# Designing a nanobody against the cyanophage Pam3 plug protein gp18

Target, cyanophage baseplate Pam3 plug gp18 domain-containing protein: MEQLKYYGCRVALYNDKNYTCFIKLSDFTYHLAFRYNTFAGAYMLTVYDANGNTLISNKMVKPDRMFDIRPRENSVESLNLVFNKIFPNADVNYDKWDDNMMCTAYLTRWENVEQ

Starting nanobody (VHH): QVQLVESGGGLVQPGGSLRLSCAASGSNIGFSLNGWYRQAPGKQRELVAHIPPGGRTYYADSVKGRFTISRDNAKNTVYLQMNSLKPEDTAVYYCNERELPYGEVSVTSTGDGGSWGQGTQVTVSS

Predicted structure:
């Protein structure tokens, strides 16, 4: 029997102006590269899959922004990254990023479950 | 501790509409996987709809096109708009919430784990 499964986690954030981290959801590993752009006043996000393919490149991170990243055109698997302020008026500059911004990640896929 | 309070149930005629609300406290629904389930007498609980953080909603086939799940992060509340109600929609409706940890969690359509509300009765009859 096929069931819809959600795999999710919170993503740890860091105040470094340039850093990379990874997340693993189900059988998939993703690398997240954050680079602070001083002219934009925001972090830019690049995401790679486990093979090093670029899935999104240099996208500005804003509060309440969701990235919907699909590895294939007809795939039901998608990586979703959601960024929110911890509270509405939080200062989300690079030096307060890890305290005041929150990132969650999830992956949705249909899987066969033997019953 | 997370608490979920459902409201908005009641008696309605076929073809009518209801809007269920699930007010959450002790958690931030913006970072949670939220869902509505229902259980009719003598039947197993079934998933009605899921709304993950920022992602695609899911609906059971029996309610697709008639029901809409949504959330209001400012009110920390999840909604289920139910239109074109049928007698077979009669059930106790439960909301469910699962906060996402730093470690991986998975949720199936059978509704394992998380926090549950007490339920609200929906009765559809002429």
């Amino acid at each position: 029997m096929e069931q819809l499964k959600y795999y999710g986690c919170r993503v740890a954030l860091y105040n470094d102006k340039n850093y990379t981290c990874f997340i693993k959801l189900s059988d998939f590993t993703y690398h997240l590269a954050f680079r602070y752009n001083t002219f934009a006043g925001a972090y830019m996000l690049t995401v790679y899959d486990a093979n090093g393919n670029t899935l999104i490149s240099n996208k500005m991170v804003k509060p309440d922004r969701m990235f919907d990243i699909r590895p294939r055109e007809n795939s039901v698997e998608s990586l979703n990254l959601v960024f929110n302020k911890i509270f509405p008026n939080a200062d989300v500059n690079y030096d307060k990023w890890d305290d005041n911004m929150m990132c969650t990640a999830y992956l949705t896929r249909w899987e066969n479950v033997e019953q | 501790q997370v608490q979920l309070v459902e409201s908005g149930g009641g008696l309605v005629q076929p073809g009518g509409s209801l809007r269920l609300s699930c007010a959450a406290s002790g958690s931030n629904i913006g970072f949670s996987l939220n869902g509505w389930y229902r259980q009719a007498p003598g039947k197993q609980r079934e998933l009605v709809a899921h709304i993950p953080p920022g992602g695609r909603t899911y609906y059971a086939d029996s309610v697709k096109g008639r029901f809409t799940i949504s959330r209001d992060n400012a009110k920390n509340t999840v909604y289920l708009q139910m239109n074109s109600l049928k007698p077979e929609d009669t059930a106790v409706y439960y909301c469910n919430e699962r906060e996402l940890p730093y470690g991986e969690v998975s949720v199936t359509s059978t509704g394992d784990g998380g926090s549950w509300g007490q339920g609200t009765q929906v009765t559809v009859s002429s």

Numbering is sequential along each chain, without an antibody scheme. The site consists mainly of target strands. The binder's CDR3 runs alongside target residues 5 to 12, pairing backbones with Tyr6, Gly8 and Arg10, while CDR1 and CDR2 meet target Tyr6, Asn84 and Tyr106. All structures and binding effects here are computed rather than measured, so they may be mistaken.

## CDR2 and the face around target Tyr6

Problem: Is the P52D/Y58G variant predicted to bind more tightly than the starting design?

Solution: Yes, more tightly in the model, and it becomes the current lead. In CDR2, Pro52 rested against target Tyr6 and Tyr106, whereas Asp52 hydrogen-bonds to target Tyr6 and Thr108. Gly58 gives up the tyrosine's packing against target Leu4 and Trp110, and binder Arg56 now meets Trp110. The new hydrogen bonds may outweigh the lost ring, but neither substitution is isolated.

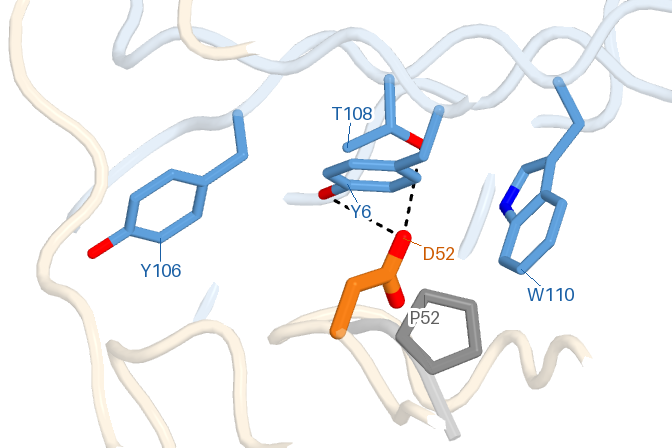
P52D near target Tyr6, Tyr106, Thr108 and Trp110, with the old side chain gray, the new one orange and target residues blue. Here and below, any dashes link polar atoms that lie close in one sampled model; the text counts only contacts that most of the models share.

Problem: Is L33M/V107M expected to hold the target as well as before?

Solution: No, its predicted hold is far weaker. CDR1's Leu33 and CDR3's Val107 both lie against target Tyr6, with Val107 also pairing backbones there. The variant has no reliable placement, so its contacts are unknown. Two longer side chains might crowd the same ring.

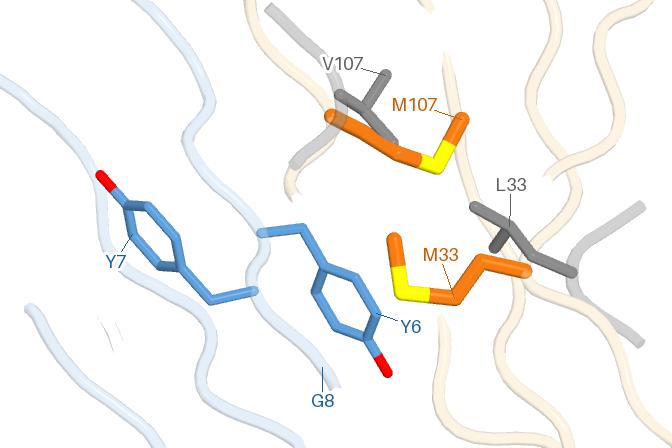
L33M/V107M beside target Tyr6, Tyr7 and Gly8.

## CDR3 and its neighboring loops

Problem: Does Y102D do anything to predicted binding?

Solution: Yes, it weakens it in the model. Binder Tyr102 covers target Arg10, Val11, Ala12 and Asp99, and hydrogen-bonds to Asp99. Asp102 only grazes target residues 8 to 10, and the binder shifts, losing backbone hydrogen bonds to target Asn84 while gaining contacts elsewhere. A short carboxylate probably cannot replace the ring's broad surface, even near an arginine.

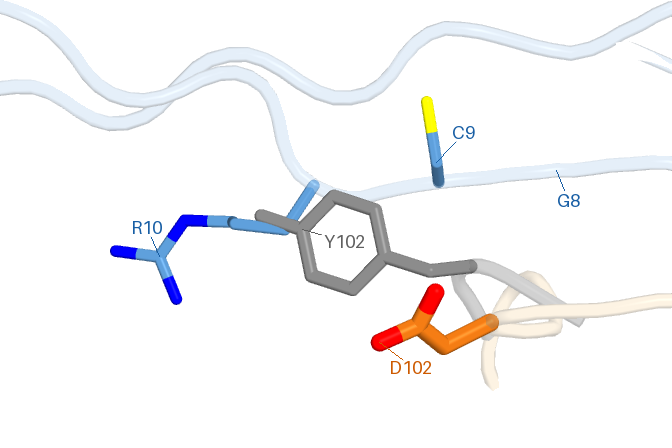
Y102D near target Gly8, Cys9 and Arg10, with the old binder laid onto the new pose.

Problem: Is predicted binding better after S106T, or not?

Solution: It is not; the prediction is worse. Binder Ser106 sits against target Tyr7, between the CDR3 residues that pair with the target strand. Threonine keeps the hydroxyl and adds a methyl group, yet the complex cannot be modelled with confidence. The contacts do not explain this.

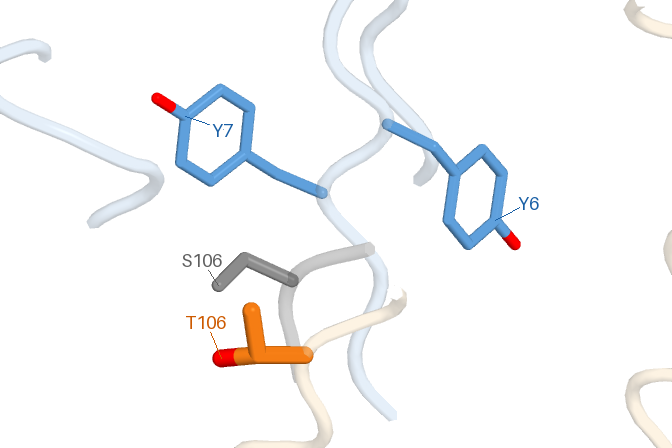
S106T beside target Tyr6 and Tyr7, with the variant laid onto the earlier pose.

Problem: Is the P53Q/G54W/Y102W variant predicted to be the better binder?

Solution: No, it is predicted to be far worse, with no dependable pose. In the current lead, Pro53 lies against target Tyr106 and its backbone bonds to Asn84. Gly54 skims target Met66 and Val82, and Tyr102 covers the stretch from Arg10 to Ala12. All three side chains grow, so crowding is plausible, though its source is unclear.

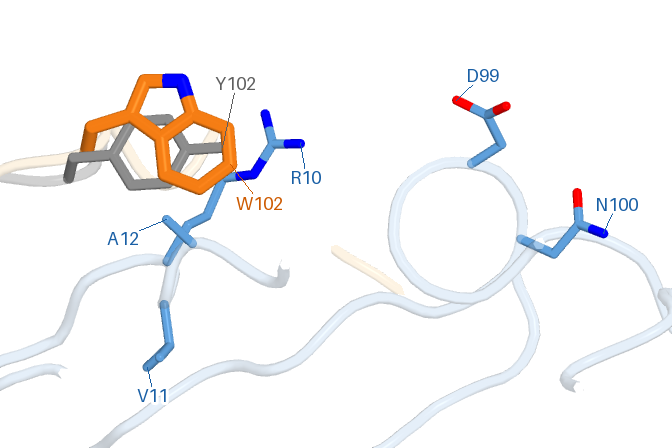
Y102W near target Arg10, Val11, Ala12, Asp99 and Asn100.

Problem: Is L33M/P53G/P101T modelled as binding more tightly than the current lead?

Solution: Yes, it is predicted to be tighter, and all three substitutions carry forward. Met33 extends leucine's contact with target Tyr6 to Tyr7 and Tyr106, and a flexible, nonpolar chain plausibly suits these rings. Gly53 bonds through its backbone to target Tyr106, where proline bonded to Asn84. Thr101 keeps the backbone pairing with target Arg10, and framework Leu47 joins the packing on Tyr6. Credit cannot be divided, but Met33 is tolerated here, casting some suspicion on V107M in the earlier pair.

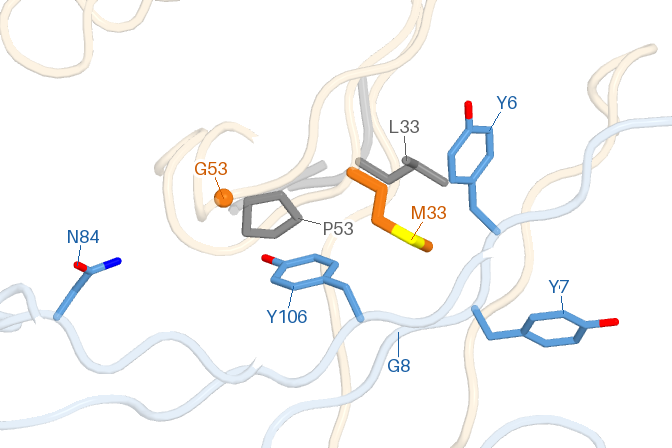
L33M/P53G with target Tyr6, Tyr7, Gly8, Asn84 and Tyr106.

## The surface around target Asp68 and Tyr106

Problem: Does the R56E variant keep its predicted grip on the target?

Solution: No, the computed grip is much poorer, and no trustworthy pose emerges. In the current lead, CDR2's Arg56 forms a salt bridge with target Asp68, hydrogen-bonds to Ser78 and the Tyr106 backbone, and leans on Asn80. Glutamate is shorter, oppositely charged and unable to donate those hydrogen bonds, which probably accounts for the drop.

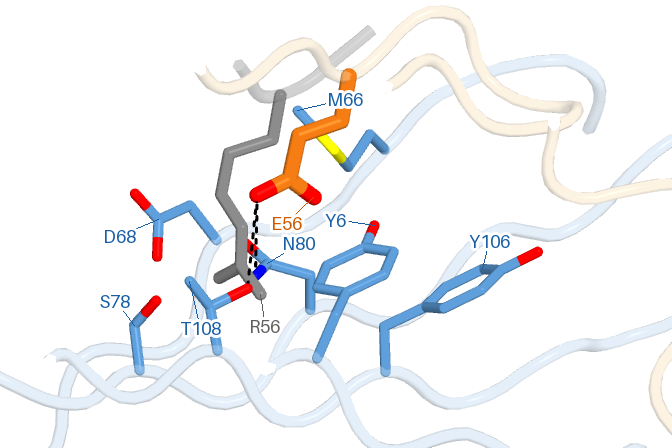
R56E among target Met66, Asp68, Ser78, Asn80 and Tyr106.

Problem: Does G30E/G53D/T101F affect computed binding at all?

Solution: Yes, it greatly weakens the prediction and leaves the placement uncertain. Binder Gly30 brushes target Asn84, Thr104 and Tyr106, while Gly53 and Thr101 make backbone bonds to target Tyr106 and Arg10. Replacing the glycines may force charges against the target or restrict the loops, although Phe101 could also contribute.

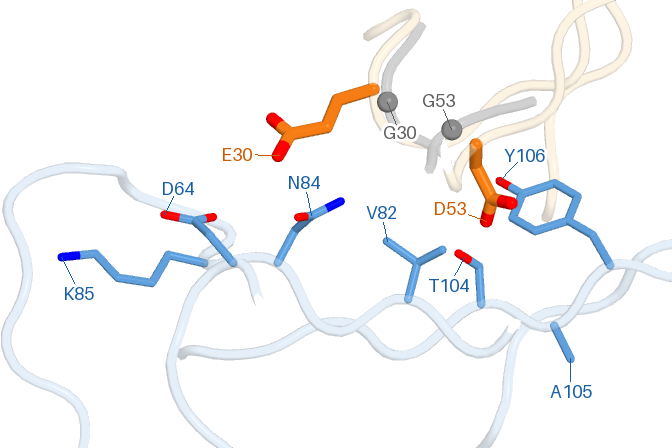
G30E/G53D near target Val82, Asn84, Thr104 and Tyr106, with the variant laid onto the earlier pose.

## The strand edge at target Tyr7

Problem: Is binding expected to be better after S106V, or not?

Solution: Better, yes, by a large predicted margin, and this design becomes the current lead. Binder Val106 touches target Tyr7 as serine did, and neighboring Val107 gains packing against target Tyr6. Valine favors strand geometry and offers the ring a nonpolar surface. The similarly shaped threonine fared worse than serine in an earlier lead, so branching seems useful only when both branches are nonpolar.

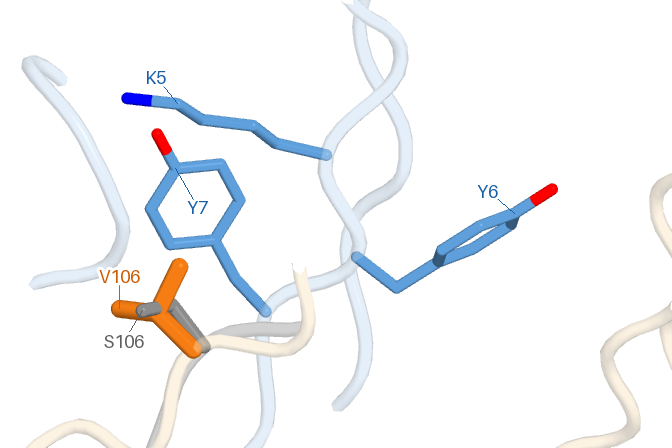
S106V alongside target Lys5, Tyr6 and Tyr7.

## CDR1 and CDR2 across the target's strands

Problem: Is the D52N/R56E/G58N variant predicted to be the better binder?

Solution: No, it is predicted to be comparable, and the current lead stays. Asn52 rests on target Tyr106 as aspartate did. Glu56 loses the arginine's salt bridge and hydrogen bonds, merely grazing target Asn80 and Thr108, and binder Tyr102 loses a hydrogen bond to target Arg10. Asn58 packs against target Leu4 and Tyr6, where glycine hardly reached. That may compensate, but the contacts do not fully explain the tie.

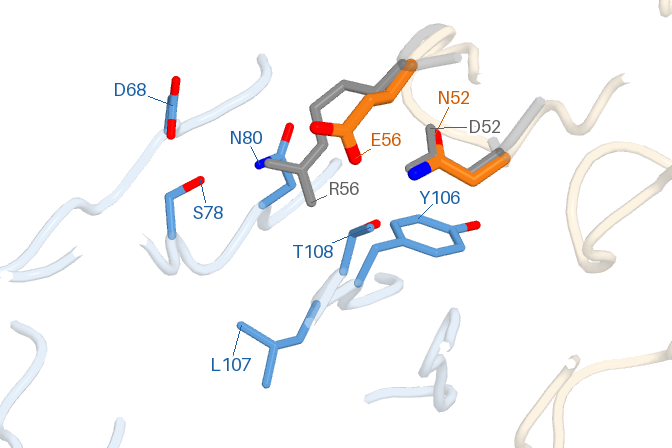
D52N/R56E near target Asp68, Ser78, Asn80, Tyr106 and Thr108.

Problem: Is F31N/G54A expected to bind more tightly than the current lead?

Solution: No, far less tightly by prediction, and without a convincing pose. CDR1's Phe31 lies across target Asn84, Ile86 and Met102, a partly nonpolar patch that a small, polar asparagine would probably cover poorly. Gly54 sits near target Met66, Asn80, Val82 and Tyr106, where even a methyl group might intrude. Either substitution could be responsible.

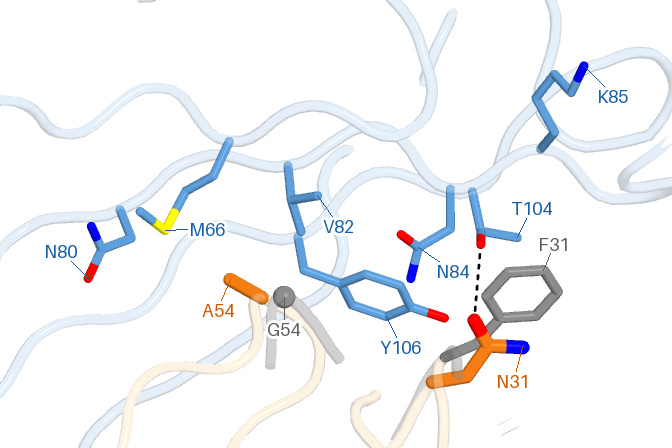
F31N/G54A with target Met66, Val82, Asn84 and Tyr106.

Problem: Does G30S/G53D/T101K hold on as well as before in the model?

Solution: No, it is predicted to hold much less well and cannot be placed reliably. Gly30 just reaches target Asn84 and Tyr106, and Gly53 bonds to Tyr106 through its backbone. Lys101 would bring positive charge near target Arg10, the backbone partner of Thr101. G53D recurs from another poorly scoring design, making it a suspect, but it is never isolated.

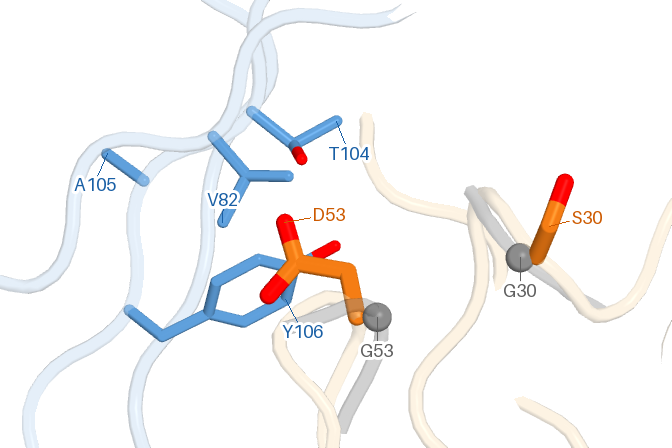
G30S/G53D near target Val82, Thr104, Ala105 and Tyr106, with the variant laid onto the earlier pose.

Problem: Does H50L/G54W/G103Y change predicted binding?

Solution: Yes, it weakens it sharply in the model, leaving no credible pose. CDR2's His50 rests against target Tyr6, Gly54 skims target Met66 and Val82, and CDR3's Gly103 passes target Gly8 and Cys9. Large rings may not fit where these glycines sit. Light contact need not mean spare room, though losing the histidine could also matter.

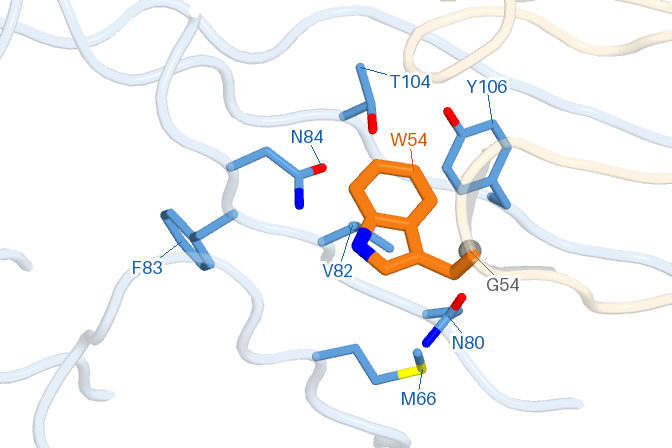
G54W near target Met66, Asn80, Val82 and Tyr106, with the variant laid onto the earlier pose.

Problem: Is computed binding better after D52N alone, or not?

Solution: No, it is predicted to be far worse. Asn52 keeps the contact with target Tyr106 and adds a hydrogen bond to Asn80, while binder residues 30, 32 and 53 gain backbone bonds. However, Arg56 loses its bond to the target Tyr106 backbone, and Val107 its packing on Tyr6. Aspartate's charge may help position Arg56, which would fit the tolerance of Asn52 when that arginine was also replaced.

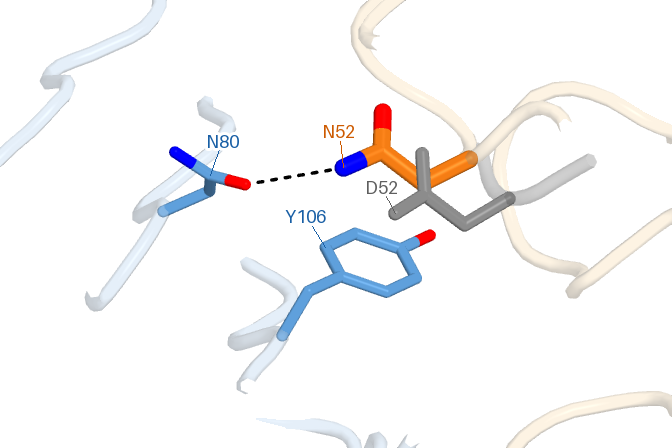
D52N beside target Asn80 and Tyr106.

## Target Asp68 and the CDR3 strand

Problem: Is the R56E/V106T variant predicted to be the better binder?

Solution: No, it is predicted to be much worse, and its pose is unresolved. It removes the arginine that pairs with target Asp68 and puts a hydroxyl on the side chain facing target Tyr7. Glu56 and Thr106 each fared poorly in earlier leads, so both may contribute.

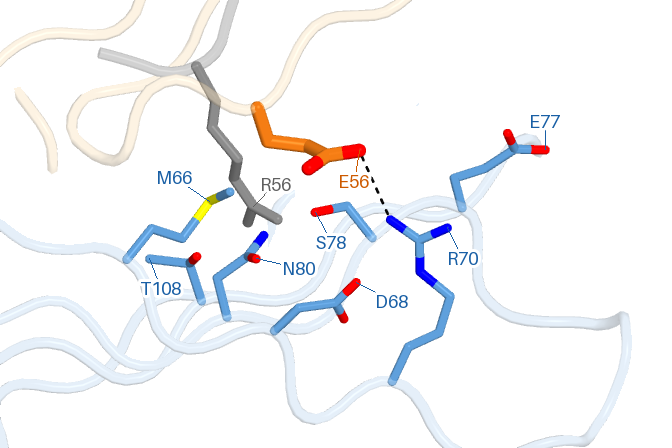
R56E near target Met66, Asp68, Arg70, Ser78 and Asn80.

Problem: Is R56E alone predicted to bind more tightly than the current lead, which now carries Val106?

Solution: No, far less tightly in the model. Glu56 rests against target Met66, giving up the links to Asp68, Ser78, Asn80 and Tyr106. A new hydrogen bond from binder His50 to target Tyr6 apparently cannot make up for them. The earlier tie involving Glu56 therefore seems to depend on its accompanying substitutions.

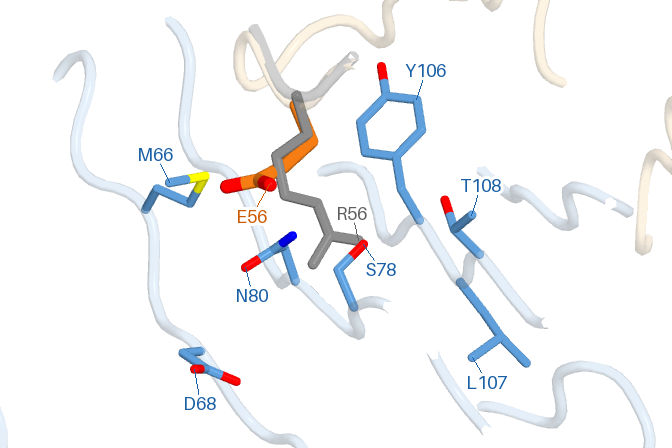
R56E with target Met66, Asp68, Ser78, Asn80 and Tyr106.

Problem: Is R56E/V107M expected to hold the target as well as the current lead does?

Solution: No, the predicted hold is far weaker. Glu56 again trades the arginine's polar network for contact with target Met66. Met107 keeps the backbone pairing with target Tyr6 but loses valine's packing against it. Since R56E alone causes a large drop, the methionine's share is unknown.

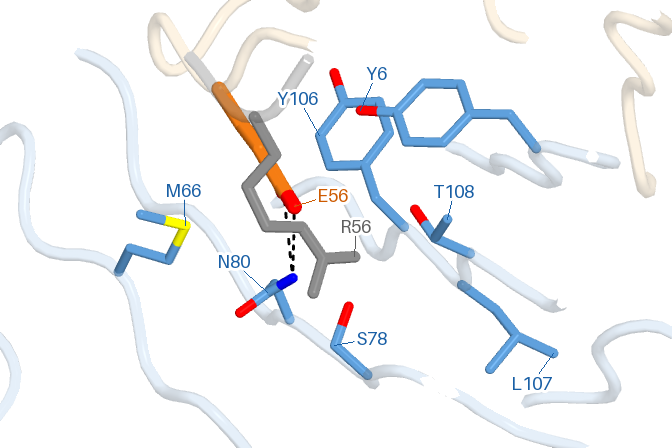
R56E near target Met66, Ser78, Asn80 and Tyr106.

## The whole interface

The best design overall carries L33M/P52D/P53G/Y58G/P101T/S106V. It is predicted to bind far better than the start, with a confidently modelled interface.

Final nanobody: QVQLVESGGGLVQPGGSLRLSCAASGSNIGFSMNGWYRQAPGKQRELVAHIDGGGRTGYADSVKGRFTISRDNAKNTVYLQMNSLKPEDTAVYYCNERELTYGEVVVTSTGDGGSWGQGTQVTVSS

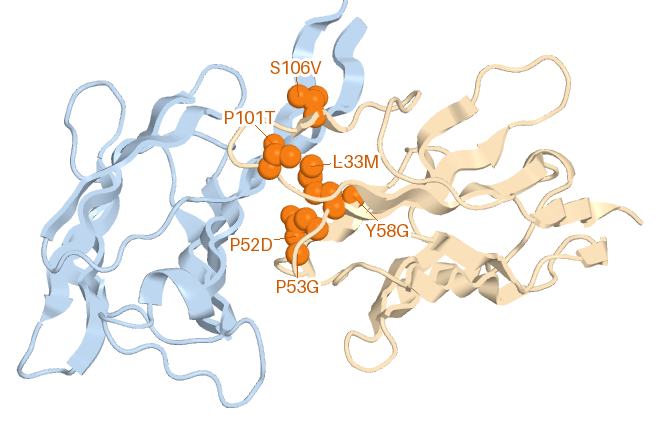
The final complex, with the target pale blue, the binder pale orange and side chains that differ from the start as orange spheres.

The predictions favor a CDR3 whose residues 101, 105 and 107 pair backbones with target Arg10, Gly8 and Tyr6. The clearest gain comes from a branched, nonpolar valine at binder position 106, against target Tyr7. Tyr102 supplies a broad ring over target Arg10 to Ala12.

Around target Tyr6, the favored design gathers Met33, Leu47, His50 and Val107, while Phe31 covers target Ile86 and Met102. Their individual contributions are less certain. In CDR2, the predictions favor a long, positive Arg56 reaching target Asp68, together with an acidic Asp52.

They disfavor threonine at binder position 106, aspartate at 102, and either R56E or D52N alone, although these two are tolerated together with G58N. Replacing the binder's glycines at 30, 53, 54 and 103 also looks risky, but that evidence comes only from combined substitutions.